# Fitting a nanobody to a mycobacterial serine/threonine kinase

A protein surface that mixes charged and nonpolar groups poses a problem of balance. Covering nonpolar side chains releases water and is generally favorable, but covering a charge is costly unless the binder supplies a polar partner. The site considered here, on a sequence from a Mycobacterium serine/threonine protein kinase, presents both: a helix bearing lysine and aspartates lies beside strands rich in hydrophobic residues.

Target sequence: MVDCDQNTNQGGPSRAVYGLFANADLLKKAFDDDVAAVQLLNCPGAGPSPDGWHHDSTPTVTAGSIACGTYKNHPNVIWTNDAKLLLCDAYGDPPALEDLHTWWTNYGG

Starting nanobody: QVQLQESGGGLVQPGGSLRLSCAASGSISGLFGLGWYRQPPGKQREWVATITLFIKESYADSVKGRFAISRDNAKNTVYLQMNDLKPEDTAVYYCNAYDGSGESWGQGTQVTVSS

Backbone model:
């Protein structure tokens, strides 16, 4: 698992920021507020976002929520890690949404 | 938790404008979300607008293009500029702020849009 406060430079987002929350209700409020500004798109290879995501090792346990889209014409991937009460916001161009989401699958998921 | 106090409400004719202010008792620069909600007469409170620490602005569909949220960190104040007001905008408007630790609400300011 890649913590988004580690913001890797190797093919990753142009900008990544995070927030840590005391409980699930605040985390959900923050996720919903961040996503509300986004022009939502399906995440690459998936249906409409937001949606749940899972670790490969525990595919039946929802690890958090993920949303894909654009904000002011920049690719944007926003996700939560529910166990850590963490909100992450990764911003592209570079890279494009498909590559940003691929980065997320390697480091977020 | 910061304390919040709204001001700037009042009576305005349709098509008019008002600017609401929300003064915070402390620094707003580290708050994750700052927002406005409203409660129309006889209805549940509904979301209006949010500005986040990520500098993202979002709006309910009913107010897009007419309302603008902004923040002034130096004055610890959040604003809601309301233009082209309609009778449907009549409500008590509440300021909301939160960070990773908790959430605060103001006491509300009345906005009435009527001929």
């Amino acid at each position: 698992m890649v913590d988004c406060d580690q913001n890797t430079n190797q093919g990753g987002p142009s900008r990544a920021v995070y927030g840590l929350f005391a409980n699930a209700d605040l985390l959900k409020k923050a996720f919903d507020d961040d996503v509300a500004a986004v022009q939502l798109l399906n995440c690459p290879g998936a249906g409409p976002s937001p949606d749940g995501w899972h670790h490969d090792s525990t595919p039946t346990v929802t690890a958090g929520s993920i949303a894909c889209g654009t904000y002011k014409n920049h690719p944007n991937v926003i996700w939560t890690n529910d166990a850590k009460l963490l909100l992450c916001d990764a911003y592209g161009d570079p890279p494009a949404l498909e590559d940003l989401h691929t980065w997320w699958t390697n480091y977020g998921g | 938790q910061v304390q919040l106090q709204e001001s700037g409400g009042g009576l305005v004719q349709p098509g008019g404008s008002l600017r609401l202010s929300c003064a915070a008792s402390g620094s707003i620069s580290g708050l994750f979300g700052l927002g406005w909600y409203r409660q129309p007469p006889g209805k549940q409170r509904e979301w209006v607008a949010t500005i986040t620490l990520f500098i993202k602005e979002s709006y309910a569909d009913s107010v897009k293009g007419r309302f603008a949220i902004s923040r002034d960190n130096a004055k610890n104040t959040v604003y809601l500029q309301m233009n082209d007001l309609k009778p449907e905008d009549t409500a008590v408007y509440y300021c909301n702020a939160y960070d990773g630790s908790g959430e605060s609400w103001g006491q509300g300011t009345q906005v009435t849009v009527s001929s």

Numbering runs sequentially along each chain, not by an antibody convention. All structures and outcomes are computed, and none has been confirmed by experiment. Each design is made from, and compared with, the best so far, called the baseline.

## Design 1: S58K

Binder S58, in CDR2, rests against target A36 and A37. Replacing it with lysine is predicted to impair binding severely, and no reliable complex emerges. A long, charged side chain probably suits this small nonpolar patch poorly.

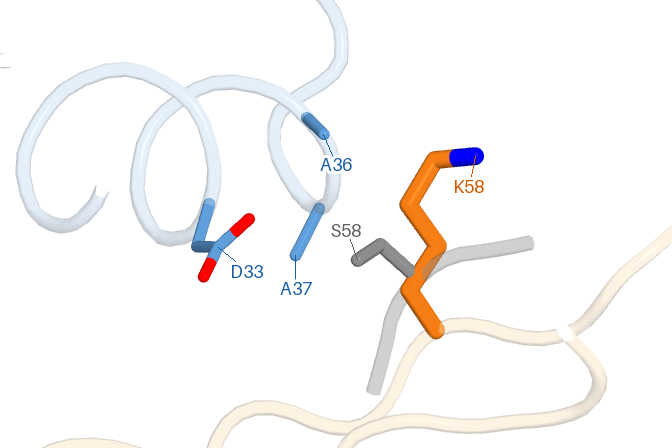
S58K near target D33, A36 and A37, with the old side chain gray, the new one orange and target residues blue. Dashes in these pictures mark polar contacts in a single prediction; the text counts only contacts that most of the models share.

## Design 2: S101D

In CDR3, S101 only grazes target A22 and L26. Aspartate leaves predicted binding essentially unchanged and is not retained. It makes the same marginal contacts, suggesting that the added charge remains in water.

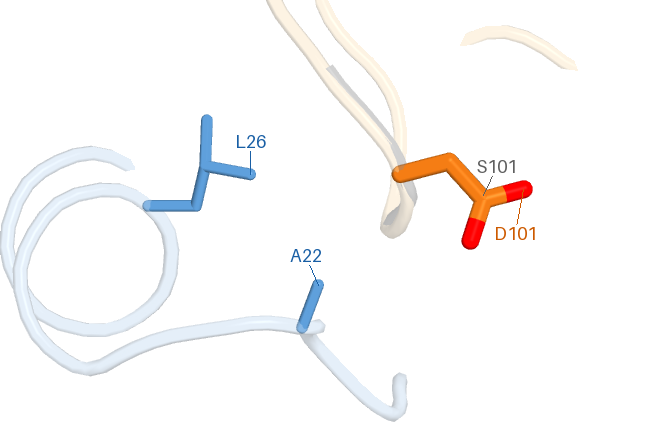
S101D beside target A22 and L26.

## Design 3: S58P

The serine against target A36 and A37 now becomes proline. The calculation favors this replacement, which establishes a new baseline. P58 touches the same alanines. Its compact, nonpolar ring plausibly matches their methyl groups better than serine or lysine does, and it may also restrain the binder's backbone.

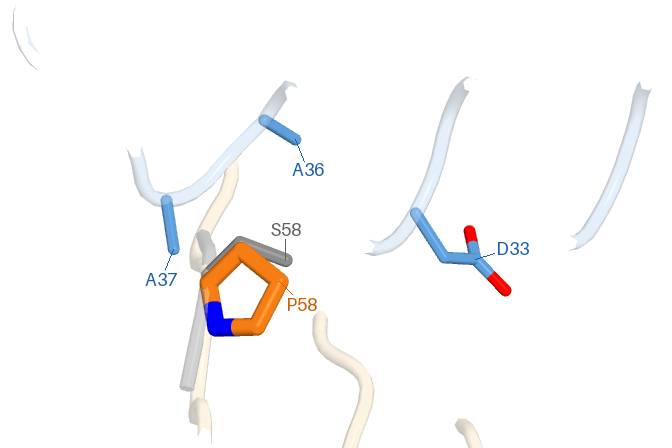
S58P with target D33, A36 and A37.

## Design 4: L53I/N96G/D99L

Binder L53 contacts target M1, N96 hydrogen-bonds to target K29, and D99 brushes target F21 and L26. The combination is strongly disfavored by the calculation and yields no dependable pose. Glycine cannot supply the side-chain bond to K29, a possible cause that cannot be separated from the other changes.

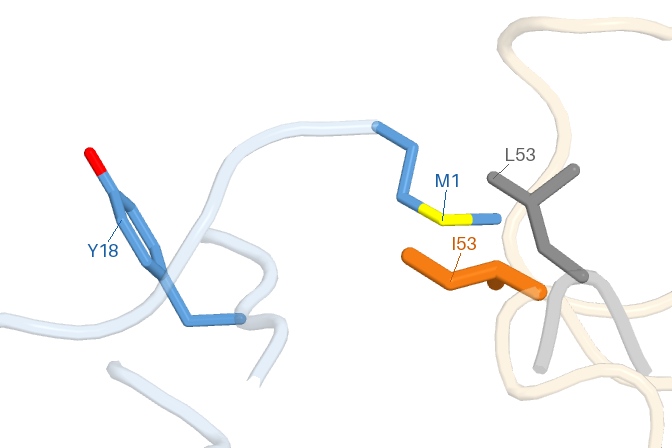
L53I near target M1 and Y18.

## Design 5: F32Y/T52S/N96M/Y98F

F32, in CDR1, lies against target F21, A30 and L87, while T52 touches target D33 and N96 bonds to K29. Binder Y98 covers target L26, K29 and A30 and hydrogen-bonds to D33. Predicted binding is greatly impaired, with no well-defined complex. Removing polar partners for K29 and D33 while adding a hydroxyl at a nonpolar contact may explain the loss.

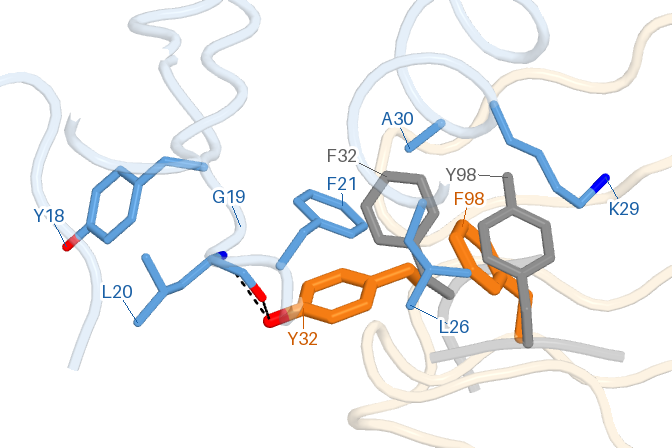
Y98F and F32Y among target residues including F21, L26, K29 and A30.

## Design 6: F54W/G100L/G102S

Binder F54 lies over target M1, V17, D34, L87 and D89. G100 forms a backbone-to-backbone hydrogen bond with target A22, and G102 scarcely reaches L26. These replacements are predicted to improve binding, and all join P58 in the baseline.

W54 now contacts target Y18 in place of M1. L100 preserves the backbone bond and adds packing against target L20 and F21, while S102 stays peripheral. Greater coverage of the hydrophobic strands is a likely benefit, although no single replacement can be credited.

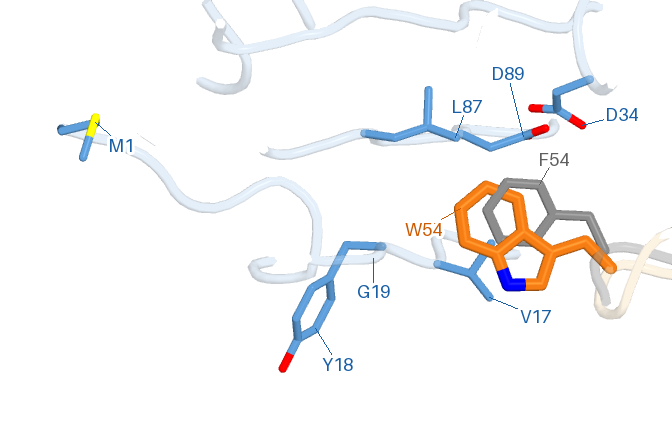
F54W over target residues including V17, Y18, D34, L87 and D89.

## Design 7: I55T/N96Q/Y98Q/E103T

Binder I55 lightly touches target Y71. N96 and E103 engage target K29 through a hydrogen bond and a salt bridge, respectively, and Y98 lies along the helix, bonded to D33. The calculation strongly disfavors this set and cannot place the nanobody confidently. Losing both an aromatic ring and a complementary charge probably undermines the contact with the helix.

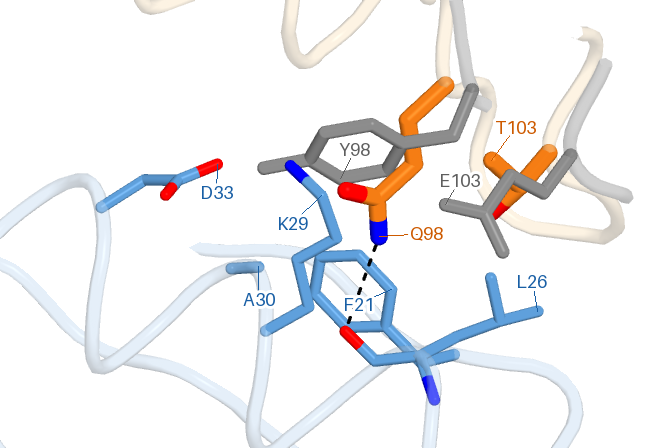
Y98Q and E103T facing target F21, L26, K29, A30 and D33.

## Design 8: S101D

Aspartate is tried again on the current baseline, where S101 still skims target A22 and L26. Predicted binding hardly moves, and serine stays. D101 remains at the fringe, apparently with little to gain or lose.

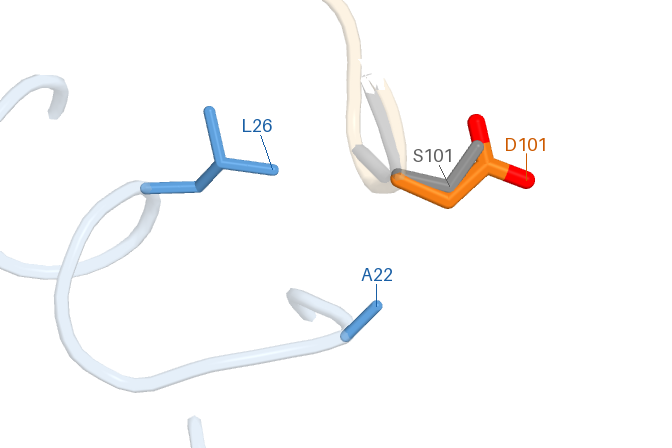
S101D next to target A22 and L26.

## Design 9: W54F/I55L/P58S/L100G

This design restores the starting residues at W54, which covers the target strands, P58, which meets A36 and A37, and L100, which meets L20 and F21. It also changes I55, beside target Y71. The result is predicted to impair binding, and the baseline stands.

G100 keeps its backbone bond but loses the side-chain packing. F54 touches the same residues as tryptophan, including target Y18, so that contact does not require the larger ring. A backbone bond from L55 to target Y71 and a contact from T52 to target D33 appear, but seem insufficient to offset the reversions.

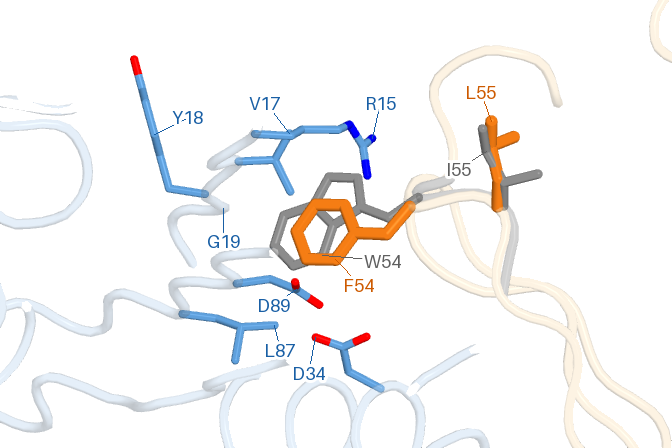
W54F and I55L near target residues including V17, Y18, L87 and D89.

## Design 10: N96K

Here the only change is to N96, the hydrogen-bond partner of target K29. Lysine is heavily disfavored by the calculation. K96 brings its positive charge close to K29, and binder E103 no longer packs against that residue. Repulsion in place of a hydrogen bond is the likely cause, and new contacts between binder K56 and target Y91 do not compensate.

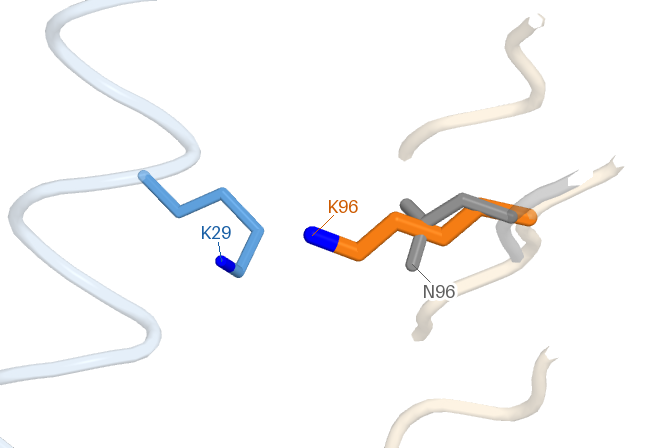
N96K beside target K29.

## Design 11: F32Y/P58A/N96P

In the baseline, F32 contacts target F21 and A30, P58 covers A36 and A37, and N96 bonds to K29. Together the replacements are predicted to impair binding sharply, leaving no trustworthy pose. Proline removes the amide partner of K29 and may distort the strand leading into CDR3, but the other changes could also contribute.

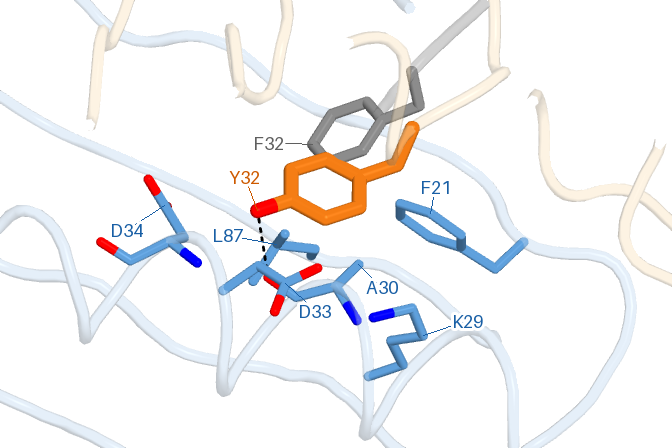
F32Y among target residues including F21, A30 and L87.

## Design 12: F32A/P58I/Y98L/S102Y

Binder F32 and Y98 both meet target A30, with F32 extending to F21 and Y98 to L26, K29 and D33. P58 sits on the target alanines A36 and A37, and S102 grazes L26. Predicted binding deteriorates greatly, and the placement is uncertain. Removing both rings probably leaves the helix poorly covered.

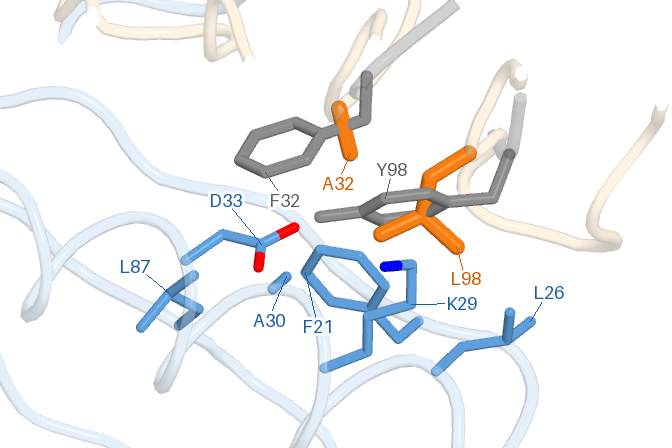
Y98L and F32A opposite target residues including F21, L26, A30 and D33.

## Design 13: T50L/W54F/E57Y/Y98I

T50 and Y98 both contact target D33, W54 spans the target strands, and E57 lies at the edge of target Y71. The calculation finds this combination much less favorable and gives no reliable complex. Leucine and isoleucine would flank D33 with groups that cannot hydrogen-bond, a plausible penalty.

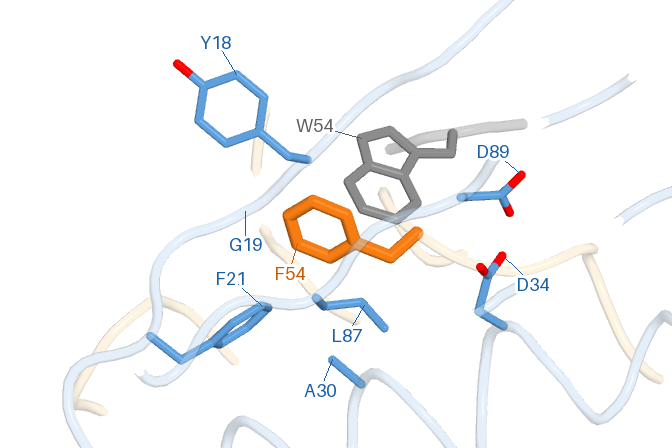
W54F, with the variant laid onto the earlier design's pose, near target residues including Y18, D34, L87 and D89.

## Design 14: E57Q/Y98F/L100I

Binder E57 brushes target Y71, Y98 bonds to D33, and L100 covers L20 and F21. Although chemically conservative, the replacements are predicted to impair binding substantially.

Q57 and I100 keep their predecessors' contacts, and binder K56 gains contact with target Y91. F98 still packs along the helix but no longer reaches D33. This points to the tyrosine hydroxyl as important, though Y98F is not tested alone.

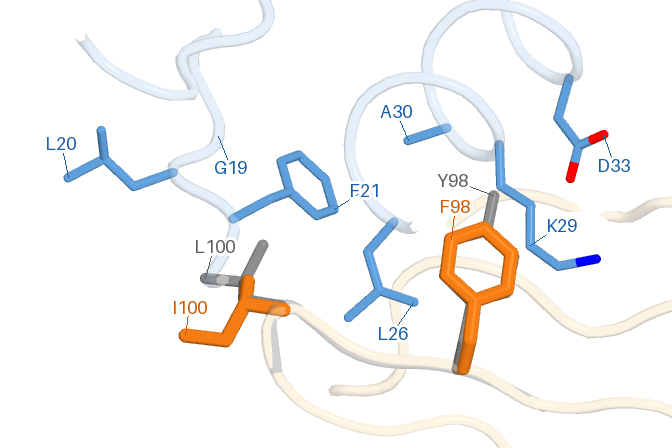
Y98F and L100I near target residues including L20, F21, K29 and D33.

## Design 15: K56L

Binder K56 forms salt bridges with target D34 and D89, hydrogen-bonds to N76, and packs against A37 and Y71. The calculation strongly disfavors leucine here. L56 retains only the Y71 contact, so the aspartates lose their countercharge. This probably outweighs a new hydrogen bond from binder T50 to target D33.

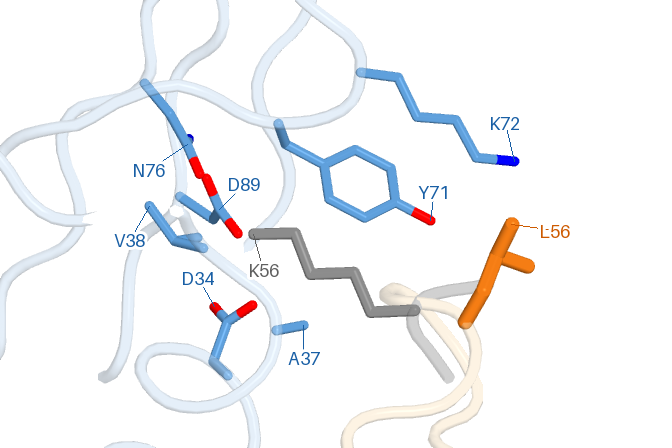
K56L among target residues including D34, Y71, N76 and D89.

## Design 16: G33A/L53I/I55G/D99S

Binder G33 and L53 have no persistent target contacts in the baseline. I55 just touches target Y71, and D99 skims F21 and L26. The set is favored by the calculation and is carried forward in full.

G55 makes a backbone hydrogen bond to target Y71, and T50 gains one to target D33, while E103 packs less against K29. Binder A33 barely reaches target D33, I53 makes no lasting contact, and S99 remains marginal. Glycine may let CDR2 settle more easily, but both new bonds also occur in disfavored designs, so the contacts do not fully explain the gain.

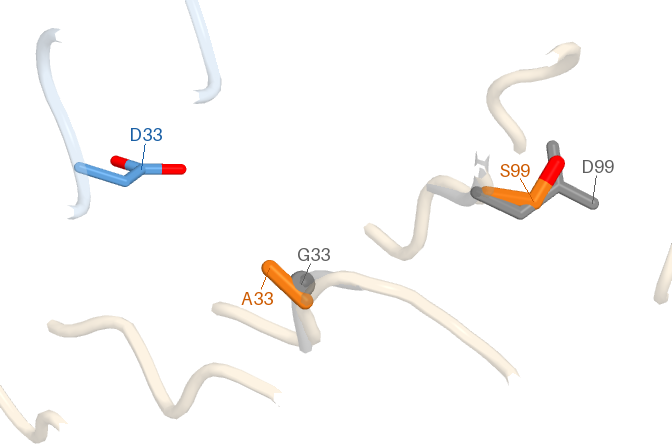
D99S and G33A, shown with target D33.

## Design 17: T50S/K56R/Y98R/L100Q

T50 and Y98 now both bond to target D33, with Y98 also bonding to the backbone of A30. K56 bridges target D34 and D89, and L100 covers L20 and F21. The new combination is predicted to impair binding severely.

Many polar contacts survive or are added: S50 bonds to D33, R56 keeps the salt bridges, R98 pairs with D33, and Q100 bonds to the L20 backbone. However, R98 loses target A30, binder Y37 and N96 lose their bonds to K29, and E103 approaches the like charge of target D25. Arginine at 98 may disturb the network around K29.

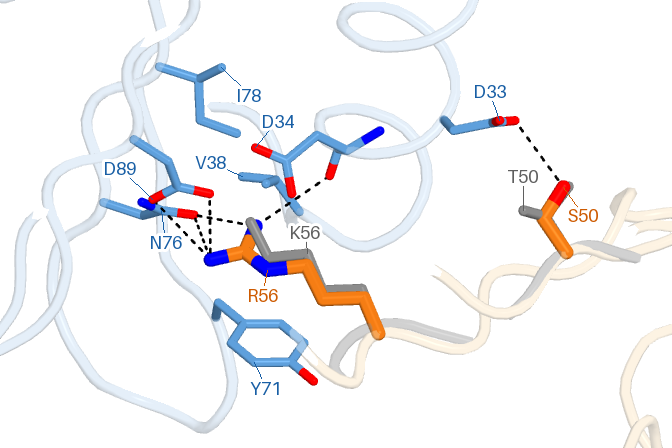
K56R and T50S near target residues including D33, D34, N76 and D89.

## Design 18: I53V/K56R/N96E/S101G

Binder I53 has no steady contact, and S101 grazes target A22 and L26. K56 pairs with target D34 and D89, and N96 bonds to K29. The calculation disfavors these replacements by a wide margin.

The contacts offer no clear reason. E96 forms a salt bridge with K29, R56 keeps the lysine's partners and adds a bond to the D34 backbone, and V53 and G101 are peripheral. Crowding by arginine, or the cost of burying glutamate, is possible but unproven.

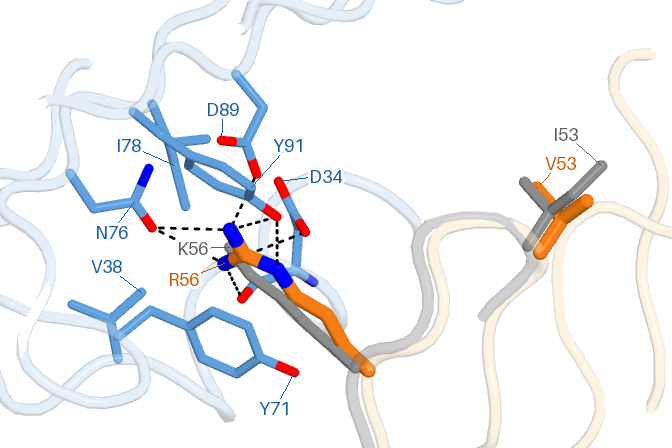
K56R and I53V near target residues including D34, Y71, N76 and D89.

## Design 19: T50Y/W54Y/G55A/P58N

All these positions lie in CDR2: T50 bonds to target D33, W54 covers the strands, G55 bonds to Y71, and P58 meets A36 and A37. Predicted binding falls steeply, and no convincing pose remains. Tyrosine may be too bulky at 50 and asparagine too polar at 58, but their effects are not isolated.

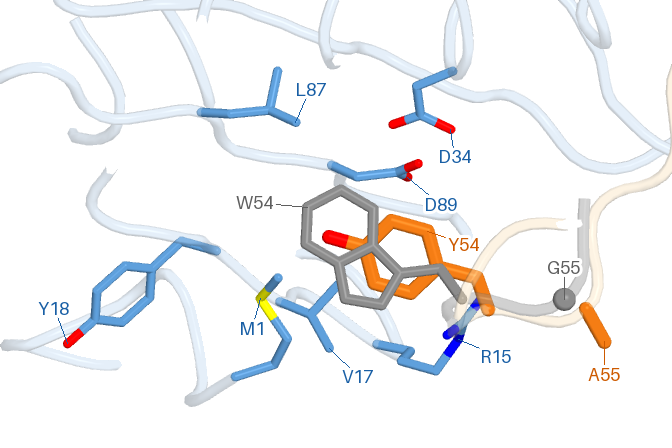
W54Y and G55A near target residues including V17, Y18, L87 and D89.

## The resulting nanobody

Design 16 is the best overall and is predicted to bind far better than the start, with a confidently modelled interface. It combines S58P, F54W/G100L/G102S and G33A/L53I/I55G/D99S.

Final sequence: QVQLQESGGGLVQPGGSLRLSCAASGSISGLFALGWYRQPPGKQREWVATITIWGKEPYADSVKGRFAISRDNAKNTVYLQMNDLKPEDTAVYYCNAYSLSSESWGQGTQVTVSS

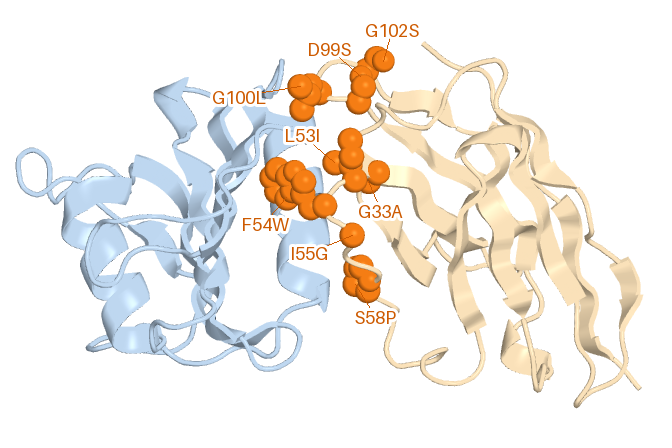
The whole final complex, with the target pale blue, the binder pale orange and side chains that differ from the start as orange spheres.

## What this target wants

The predictions favor specific partners for the target's charges. Binder K56 serves target D34 and D89, the hydroxyls of T50 and Y98 serve D33, and Y37, N96 and E103 surround K29. Single replacements argue against leucine at 56 and lysine at 96. Every design that replaces Y98 also fares poorly, though always with other changes present.

Around this polar core, the predictions favor well-fitted nonpolar groups: F32 against target F21 and A30, W54 over V17, Y18 and L87, L100 against L20 and F21, and P58 on A36 and A37. Of these, only proline's benefit is shown in isolation, and lysine is best avoided in its place. Backbone bonds from positions 55 and 100 to target Y71 and A22 complete the interface, while position 101 accepts serine or aspartate about equally. Extra salt bridges are no guarantee of better predicted binding, and the calculations favor keeping the existing polar network while improving the fit around it.